# Side-chain changes in a minibinder against a winged helix-turn-helix regulator

A site that mixes hydrophobic side chains with lysines and arginines poses a chemical problem: a binder must cover nonpolar surface without stranding charges away from water. Here that largely helical site belongs to a winged helix-turn-helix transcriptional regulator from Nitrososphaerota.

Target sequence, possibly one domain of the protein: MESPWKAMSDDSRRQILILLKEKDMTPTEISKHFQFTMPAISTHLRILKNSDLVVQNKIGKNRIYSLNREKALEMMNFFAGIWDYNLKSLKEFLENQKGGKK

Starting 83-residue minibinder: SKNKEIAKEPIGQILFLAEAFDLDPDGKIISKEEKKEILTGMVFILQLFLPSSFDKEIKEIISFIKKEEYEKVSEGLQKILNQ

Here is the predicted structure of the unmutated complex.
């Protein structure tokens, strides 16, 4: 399973996600926004699908991709849950590094 | 704290992390690559929930992350909060 954080680190994959935020698209429709070959687009979409950031659906013979909004929300809430438990420790670390024990 | 509960929680968390990362410039606690990956992801997740009118400002903030200019990342996020 690809890390969604690593999947989002690529400029082109982020742009694909922005396109899918606005409209569900086929790989051909996505490719019109890039100067990539179709194999390169397919590789990006595979990475995004394997990280759960996009969902592939079949409509007839076409494969349509959509932004996985539930996953995006889960990732935002994940930081809220984990970082809340560690924020006190991180703040104490920052204050010790910046001010010393002055 | 009511504002923190509703509109500011994701940005506040990103601001806190950017300040922490700026105090660990050598990547001794979190590697430079992990810092960029985490901050880029959080800022981009925020972009997915913001109106598209913020897209240019978000792209600029992500460019500052790539350059490890975390003080400028914090400044950009504070501008978004203040509108």
């Amino acid at each position: 399973m690809e890390s969604p954080w690593k999947a989002m680190s690529d400029d082109s994959r982020r742009q694909i996600l922005i396109l899918l935020k606005e409209k569900d698209m086929t790989p051909t429709e996505i490719s019109k926004h890039f100067q990539f070959t179709m194999p390169a687009i397919s590789t990006h979409l595979r990475i995004l699908k394997n990280s759960d950031l996009v969902v592939q659906n079949k409509i007839g013979k076409n494969r349509i991709y959509s932004l996985n909004r539930e996953k995006a929300l889960e990732m935002m809430n994940f930081f809220a849950g984990i970082w809340d438990y560690n924020l006190k420790s991180l703040k104490e670390f920052l204050e010790n590094q910046k001010g010393g024990k002055k | 704290s009511k504002n923190k509960e509703i509109a500011k929680e994701p940005i506040g968390q990103i601001l806190f992390l950017a300040e922490a990362f700026d105090l660990d410039p050598d990547g001794k606690i979190i590697s430079k690559e992990e810092k960029k990956e985490i901050l880029t992801g959080m800022v981009f997740i925020l972009q997915l929930f913001l109106p598209s009118s913020f897209d240019k400002e978000i792209k600029e903030i992500i460019s500052f992350i790539k350059k490890e200019e975390y003080e400028k990342v914090s400044e950009g996020l504070q501008k978004i909060l203040n509108q």

All structures and binding effects are computed, and none is measured in a laboratory. Each mutant is built on the running best, and its changes carry forward only where stated.

## 1. p.Ala20Gln, p.Ile30Phe, p.Phe49Gln

With these changes, the binder is predicted to grip the target better than the starting design. Binder loop residue Ile30 has no lasting contact, whereas Phe30 lies against target Leu87, Leu90, Lys91 and Leu94. Binder position 20 moves from target Leu90 to Leu87, and Gln49 only grazes the surface Phe49 covered. Burial of the new ring plausibly helps, although it is not tested alone. All three changes carry forward.

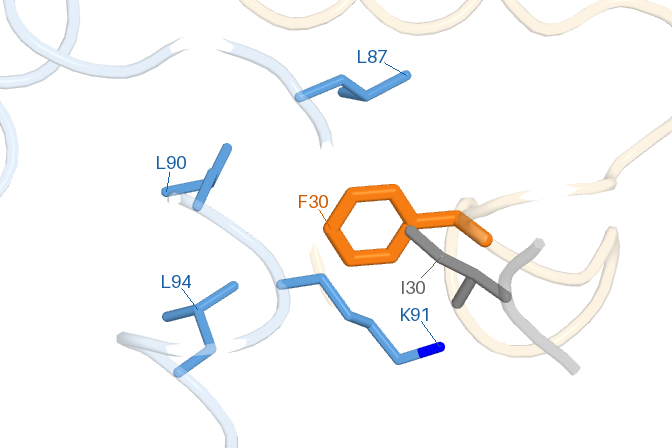
The p.Ile30Phe change, old side chain gray and new orange, with target Leu87, Leu90, Lys91 and Leu94 in blue. The close-ups each come from a single predicted structure, whose polar contacts are dashed; the text follows the consensus of the predictions, so the two can differ.

## 2. p.Gln20Ala, p.Phe30Tyr, p.Phe44Glu, p.Gln47Lys

Under these changes, the interface is expected to become far weaker. No reliable bound arrangement emerges. In the running best, binder Phe44 in helix 2 covers target Met8, Arg14, Leu17 and Ile18. Glutamate may be costly to bury there, while binder Lys47 could repel target Lys21.

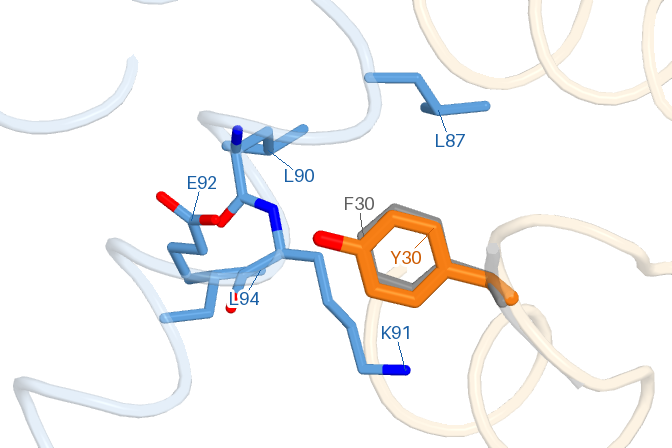
The p.Phe30Tyr change, overlaid on the earlier pose, with target Leu87, Leu90, Lys91, Glu92 and Leu94.

## 3. p.Thr40Ile, p.Gly41Pro, p.Phe44Ala

Predicted binding after these helix 2 changes is about level with the running best. Binder Ala44 retains only target Arg14, which position 40 also continues to touch. Firmer contact from binder Pro41 to target Trp5, and a new salt bridge from binder Glu34 to target Lys98, may offset the missing ring.

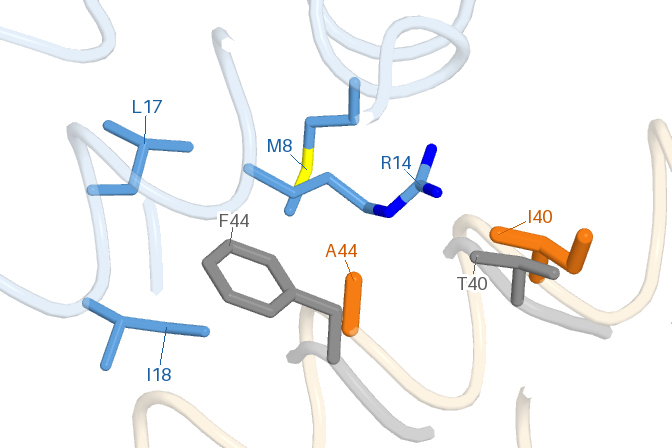
The p.Phe44Ala and p.Thr40Ile changes with target Met8, Arg14, Leu17 and Ile18.

## 4. p.Gln13Met, p.Asp24Tyr, p.Glu37Trp

Against the running best, this mutant is computed to be far worse. Binder Gln13 and Glu37 hydrogen-bond to the target backbone at Phe79 and Lys6, respectively, while their replacements offer only packing. Binder loop position 24 also loses target Leu87. Added hydrophobic bulk seems a poor exchange for these contacts.

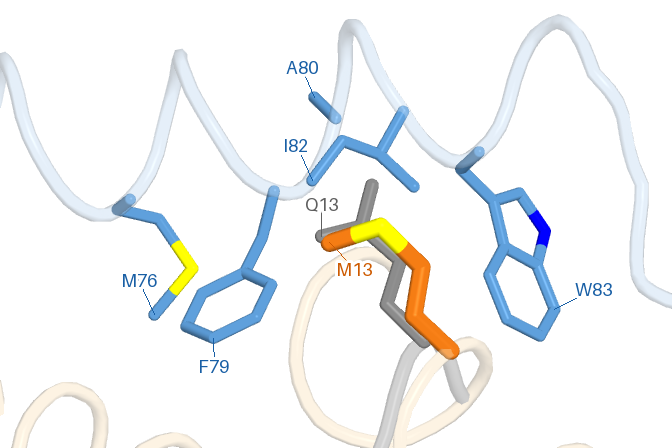
The p.Gln13Met change with target Met76, Phe79, Ala80, Ile82 and Trp83.

## 5. p.Gln49Ala, p.Asp55Ser, p.Lys66Leu

Modelled binding for this mutant shows a large loss relative to the running best. In binder helix 3, Leu66 cannot keep lysine's salt bridge to target Asp11, and Ser55 loses faint contacts with target Ile18 and Lys21. Binder Ala49 brushes only target Met76. Poorer charge pairing may contribute.

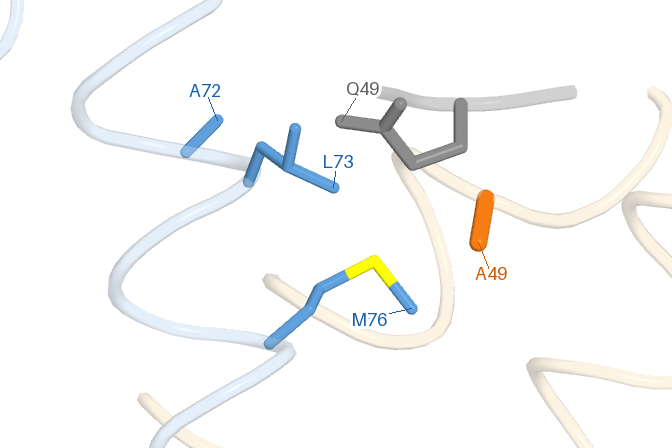
The p.Gln49Ala change with target Ala72, Leu73 and Met76.

## 6. p.Glu9Arg, p.Ile38Val, p.Leu48Glu, p.Leu50Ile

With these changes, the binder is predicted to grip far less well. Its placement is too uncertain to assign new contacts. Binder Leu48 originally rests against target Lys21 and Leu67, so a carboxylate beside that leucine is one possible cause. Shortening binder Ile38 may also loosen packing with target Leu94.

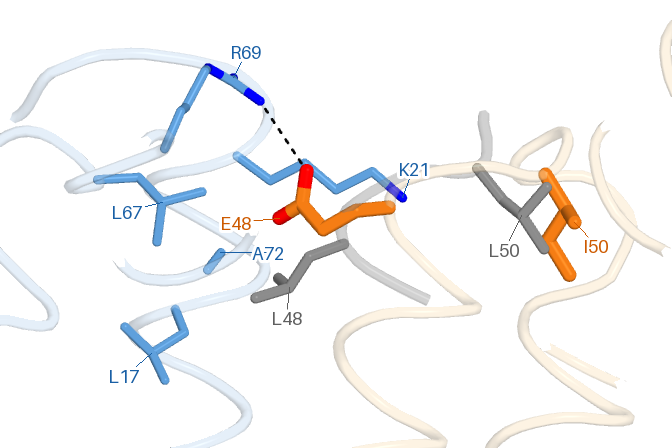
The p.Leu48Glu and p.Leu50Ile changes with target Leu17, Lys21, Leu67, Arg69 and Ala72.

## 7. p.Leu17His, p.Phe44Tyr, p.Leu50Val, p.Asp55Glu

Under these changes, the modelled interface becomes much weaker. The binder shifts, and its position 17 moves from target Ile82 to Trp83. Binder Tyr44 hydrogen-bonds to target Arg14 but leaves Met8, Leu17 and Ile18. Satisfying the hydroxyl may draw the ring off that nonpolar patch.

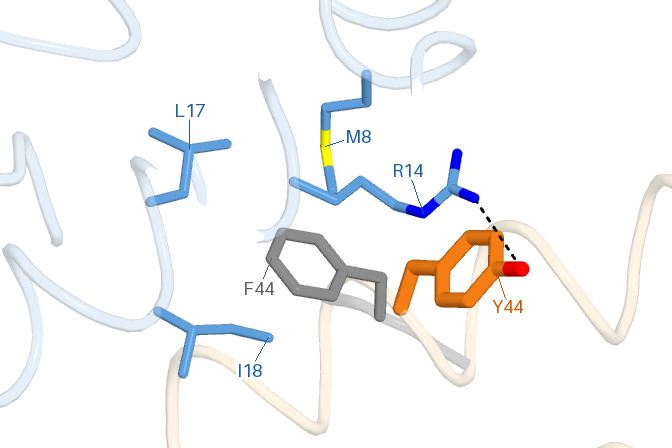
The p.Phe44Tyr change with target Met8, Arg14, Leu17 and Ile18.

## 8. p.Phe30Tyr, p.Phe44Glu, p.Gln47Lys

Predicted binding after these changes is far worse than that of the running best. This repeats mutant 2 with binder Gln20 retained, again without a dependable pose, so the loss does not require p.Gln20Ala. New charges near target Ile18 remain a plausible cause, though binder Tyr30 cannot be excluded.

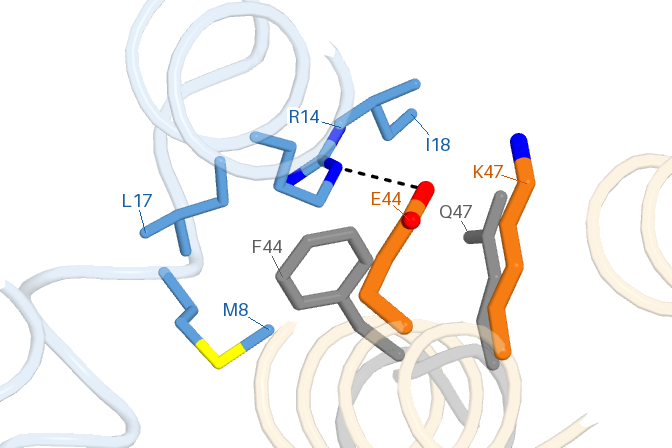
The p.Phe44Glu and p.Gln47Lys changes with target Met8, Arg14, Leu17 and Ile18.

## 9. p.Asp24Asn, p.Glu37Arg, p.Leu46Met

Compared with the running best, this mutant is computed to be worse. Binder Arg37 loses glutamate's contacts with target Trp5 and Lys6, perhaps through repulsion by the lysine. Binder Asn24 leaves target Leu87, while Met46, like the leucine it replaces, only skims target Met76.

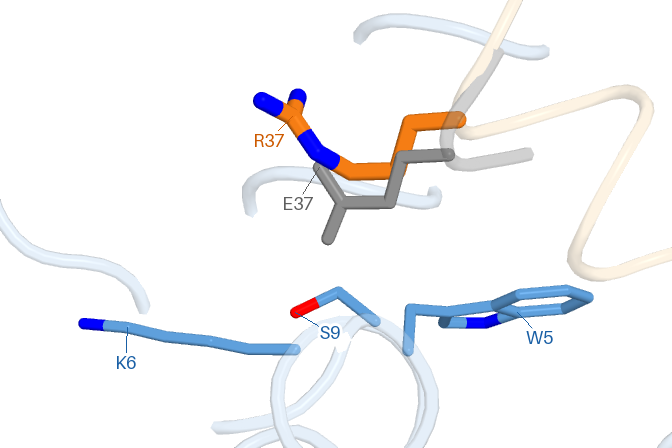
The p.Glu37Arg change with target Trp5, Lys6 and Ser9.

## 10. p.Lys2Asn, p.Ile45Pro, p.Leu46Val

Modelled binding for this mutant shows a gain over the running best. Binder Pro45 keeps isoleucine's contacts with target Met8, Met75 and Met76, and binder Val46 and Ile6 now settle against Met76 too. Binder Asn2 merely grazes target Lys21. Proline usually disrupts helices, but here its compact ring may let helix 2 sit more snugly. All three changes carry forward.

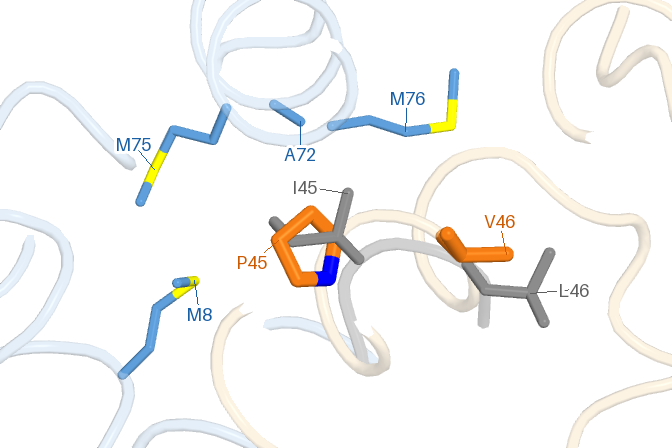
The p.Ile45Pro and p.Leu46Val changes with target Met8, Ala72, Met75 and Met76.

## 11. p.Glu37Asn, p.Phe44Tyr, p.Val46Ser

With these changes, the binder's predicted grip is far poorer. No trustworthy pose results. Binder Glu37 has no persistent contact to lose at this stage, so the likelier explanation is the addition of hydroxyls at binder positions 44 and 46, which face largely nonpolar surface around target Met8 and Met76.

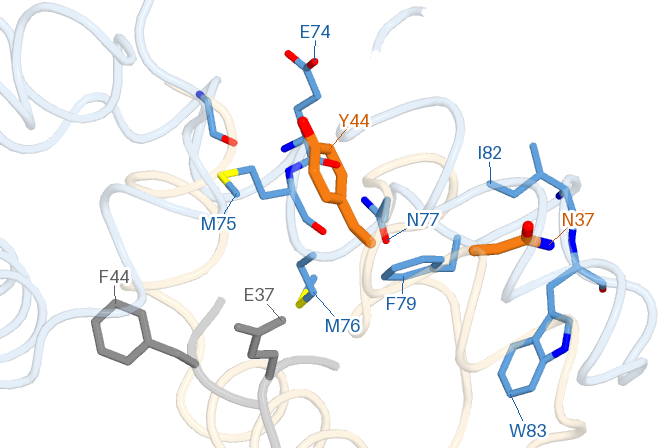
The p.Phe44Tyr and p.Glu37Asn changes, overlaid on the earlier pose, with target Lys71, Glu74, Met75, Met76, Asn77, Phe79, Ile82 and Trp83.

## 12. p.Leu17Ile, p.Gln20Trp, p.Pro45Ile

Under these changes, the interface is expected to weaken greatly. In binder helix 1, Ile17 and Trp20 both meet target Trp83, giving up Leu90 and Leu87, respectively. Binder Ile45 touches the same residues as proline, yet binder Ile6 and Val46 lose their packing with target Met76, suggesting an indirect effect on fit.

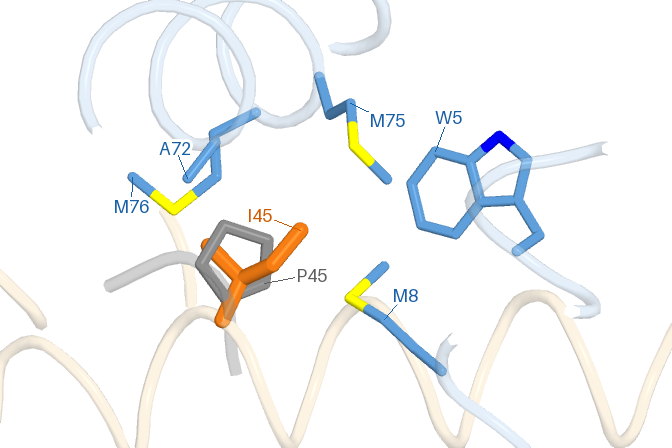
The p.Pro45Ile change with target Trp5, Met8, Ala72, Met75 and Met76.

## 13. p.Ile38Leu, p.Thr40Ile, p.Glu57Ser, p.Ile62Phe

Predicted binding after these changes is better than that of the running best. Binder Leu38 keeps target Leu94 and adds Trp5 and Leu90, perhaps because leucine branches farther from the backbone. Binder position 40 stays against target Arg14. Ser57 and Phe62 in binder helix 3 make no lasting target contact, leaving their contribution unclear. All four changes carry forward.

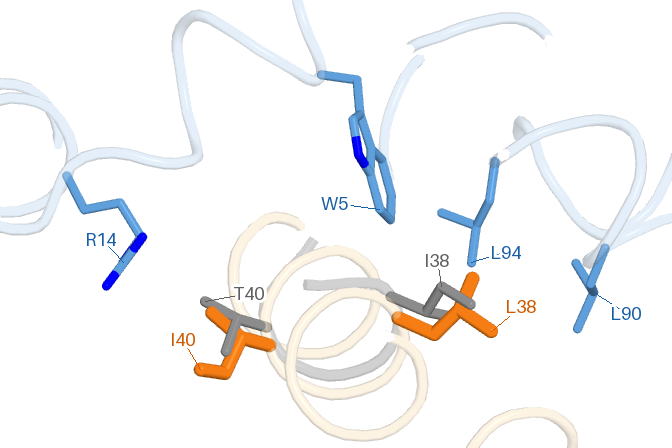
The p.Ile38Leu and p.Thr40Ile changes with target Trp5, Arg14, Leu90 and Leu94.

## 14. p.Leu17Gln, p.Ile29Val, p.Phe44Met

Set against the running best, this mutant is computed to be far worse. The binder adopts a different pose, although its Met44 keeps phenylalanine's partners. Binder Gln17 leaves target Trp83 and Leu90 for Phe78, and binder Val29 loses target Leu87 and the backbone hydrogen bond to Lys91. Greater polarity and shorter reach may together release this end of the interface.

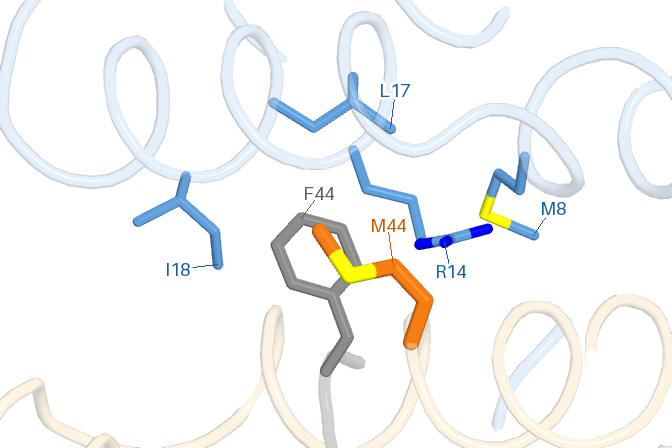
The p.Phe44Met change with target Met8, Arg14, Leu17 and Ile18.

## 15. p.Ile40Thr, p.Pro45Ile, p.Val46Leu, p.Gln49Phe

Modelled binding for these reversions to starting residues shows a large loss. Binder Phe49 adds target Ala72, but binder Leu46 only brushes target Met76, and binder Ile6 loses it. As in mutant 12, extra bulk around binder position 45 may hinder neighboring contacts.

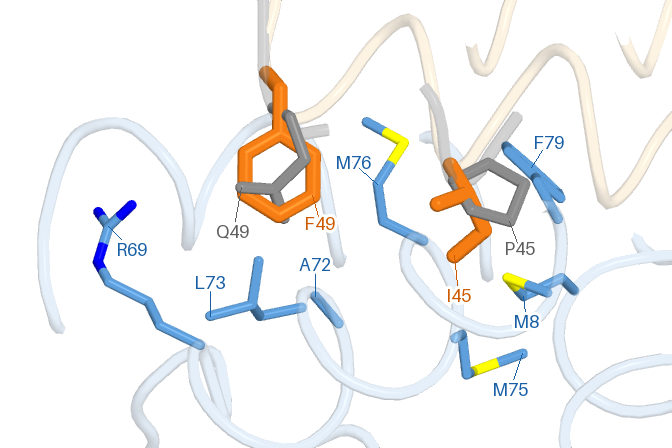
The p.Pro45Ile and p.Gln49Phe changes with target Met8, Arg69, Ala72, Leu73, Met75, Met76 and Phe79.

## 16. p.Gln13Glu, p.Leu17Phe, p.Glu34Met, p.Asp55Glu

With these changes, the binder is predicted to hold the target far less well. Binder Met34 cannot keep glutamate's salt bridges to target Lys91 and Lys98. Binder Glu55 loses the bridge to target Lys21 despite retaining its charge. These losses may outweigh new contacts from binder Glu13 to the target Gly81 backbone and from binder Phe17 to target Ile82 and Leu87.

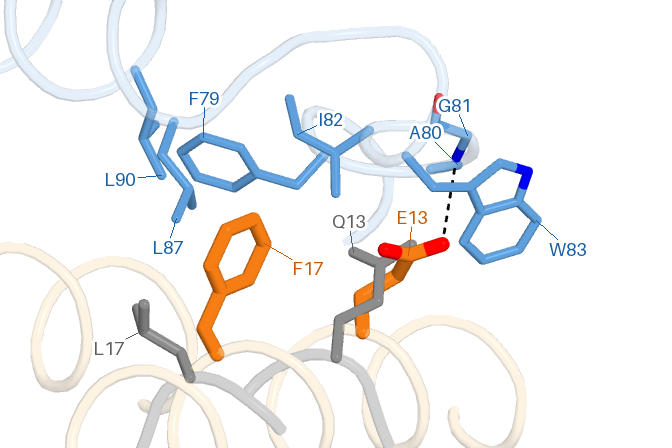
The p.Gln13Glu and p.Leu17Phe changes with target Phe79, Ala80, Gly81, Ile82, Trp83, Leu87 and Leu90.

## 17. p.Glu37Ala, p.Pro45Val, p.Asp55Leu

Under these changes, the computed interface becomes far weaker. Binder Ala37 loses a hydrogen bond to target Trp5, and binder Leu55 loses the salt bridge to target Lys21, bonds that nonpolar side chains cannot make. Binder Val45 keeps proline's partners, but binder Ile6 again leaves target Met76. Any of these may contribute.

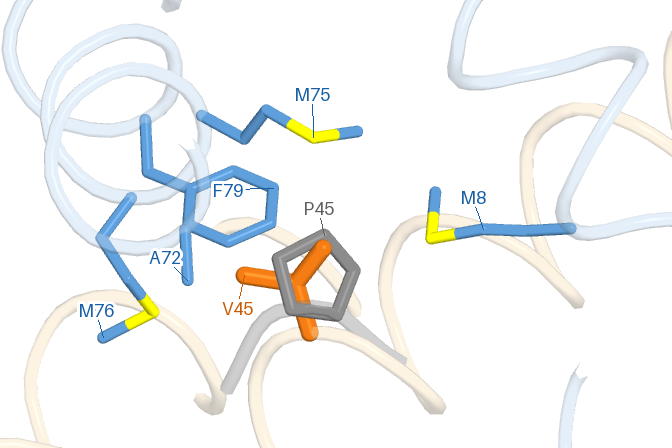
The p.Pro45Val change with target Met8, Ala72, Met75, Met76 and Phe79.

## What the target wants from a binder

The overall best is mutant 13, which includes the changes of mutants 1 and 10. It is predicted to bind far better than the starting design, with a confidently modelled interface.

Final sequence: SNNKEIAKEPIGQILFLAEQFDLDPDGKIFSKEEKKELLIGMVFPVQLQLPSSFDKSIKEIFSFIKKEEYEKVSEGLQKILNQ

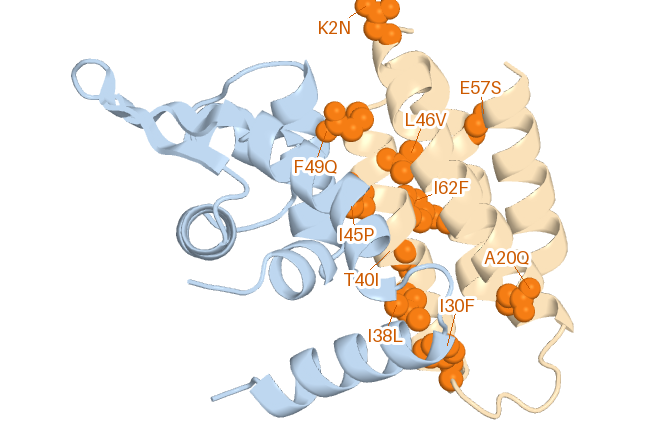
The final complex, target pale blue and binder pale orange, with side chains that differ from the start as orange spheres.

Because changes come in groups, preferences at single positions are inferences. The predictions favor hydrophobic binder residues Leu17, Ile29, Phe30 and Leu38 over the target surface formed by Trp5, Trp83, Leu87, Leu90 and Leu94. Near target Met76, they favor compact binder Pro45 and Val46. Binder Phe44 suits the patch around target Met8 and Ile18, although alanine is tolerated in one combination.

Among polar contacts, the predictions favor binder Glu34 beside target Lys91 and Lys98, binder Glu37 beside target Trp5, and binder Asp55 beside target Lys21. The binder backbone also hydrogen-bonds to target Lys91 from position 29 and to target Lys21 from positions 47 and 50.

On the binder, the predictions argue against glutamate or tyrosine at 44, polar side chains at 17, 46 or 48, isoleucine or valine in place of Pro45, and replacing the acids at 34, 37 and 55.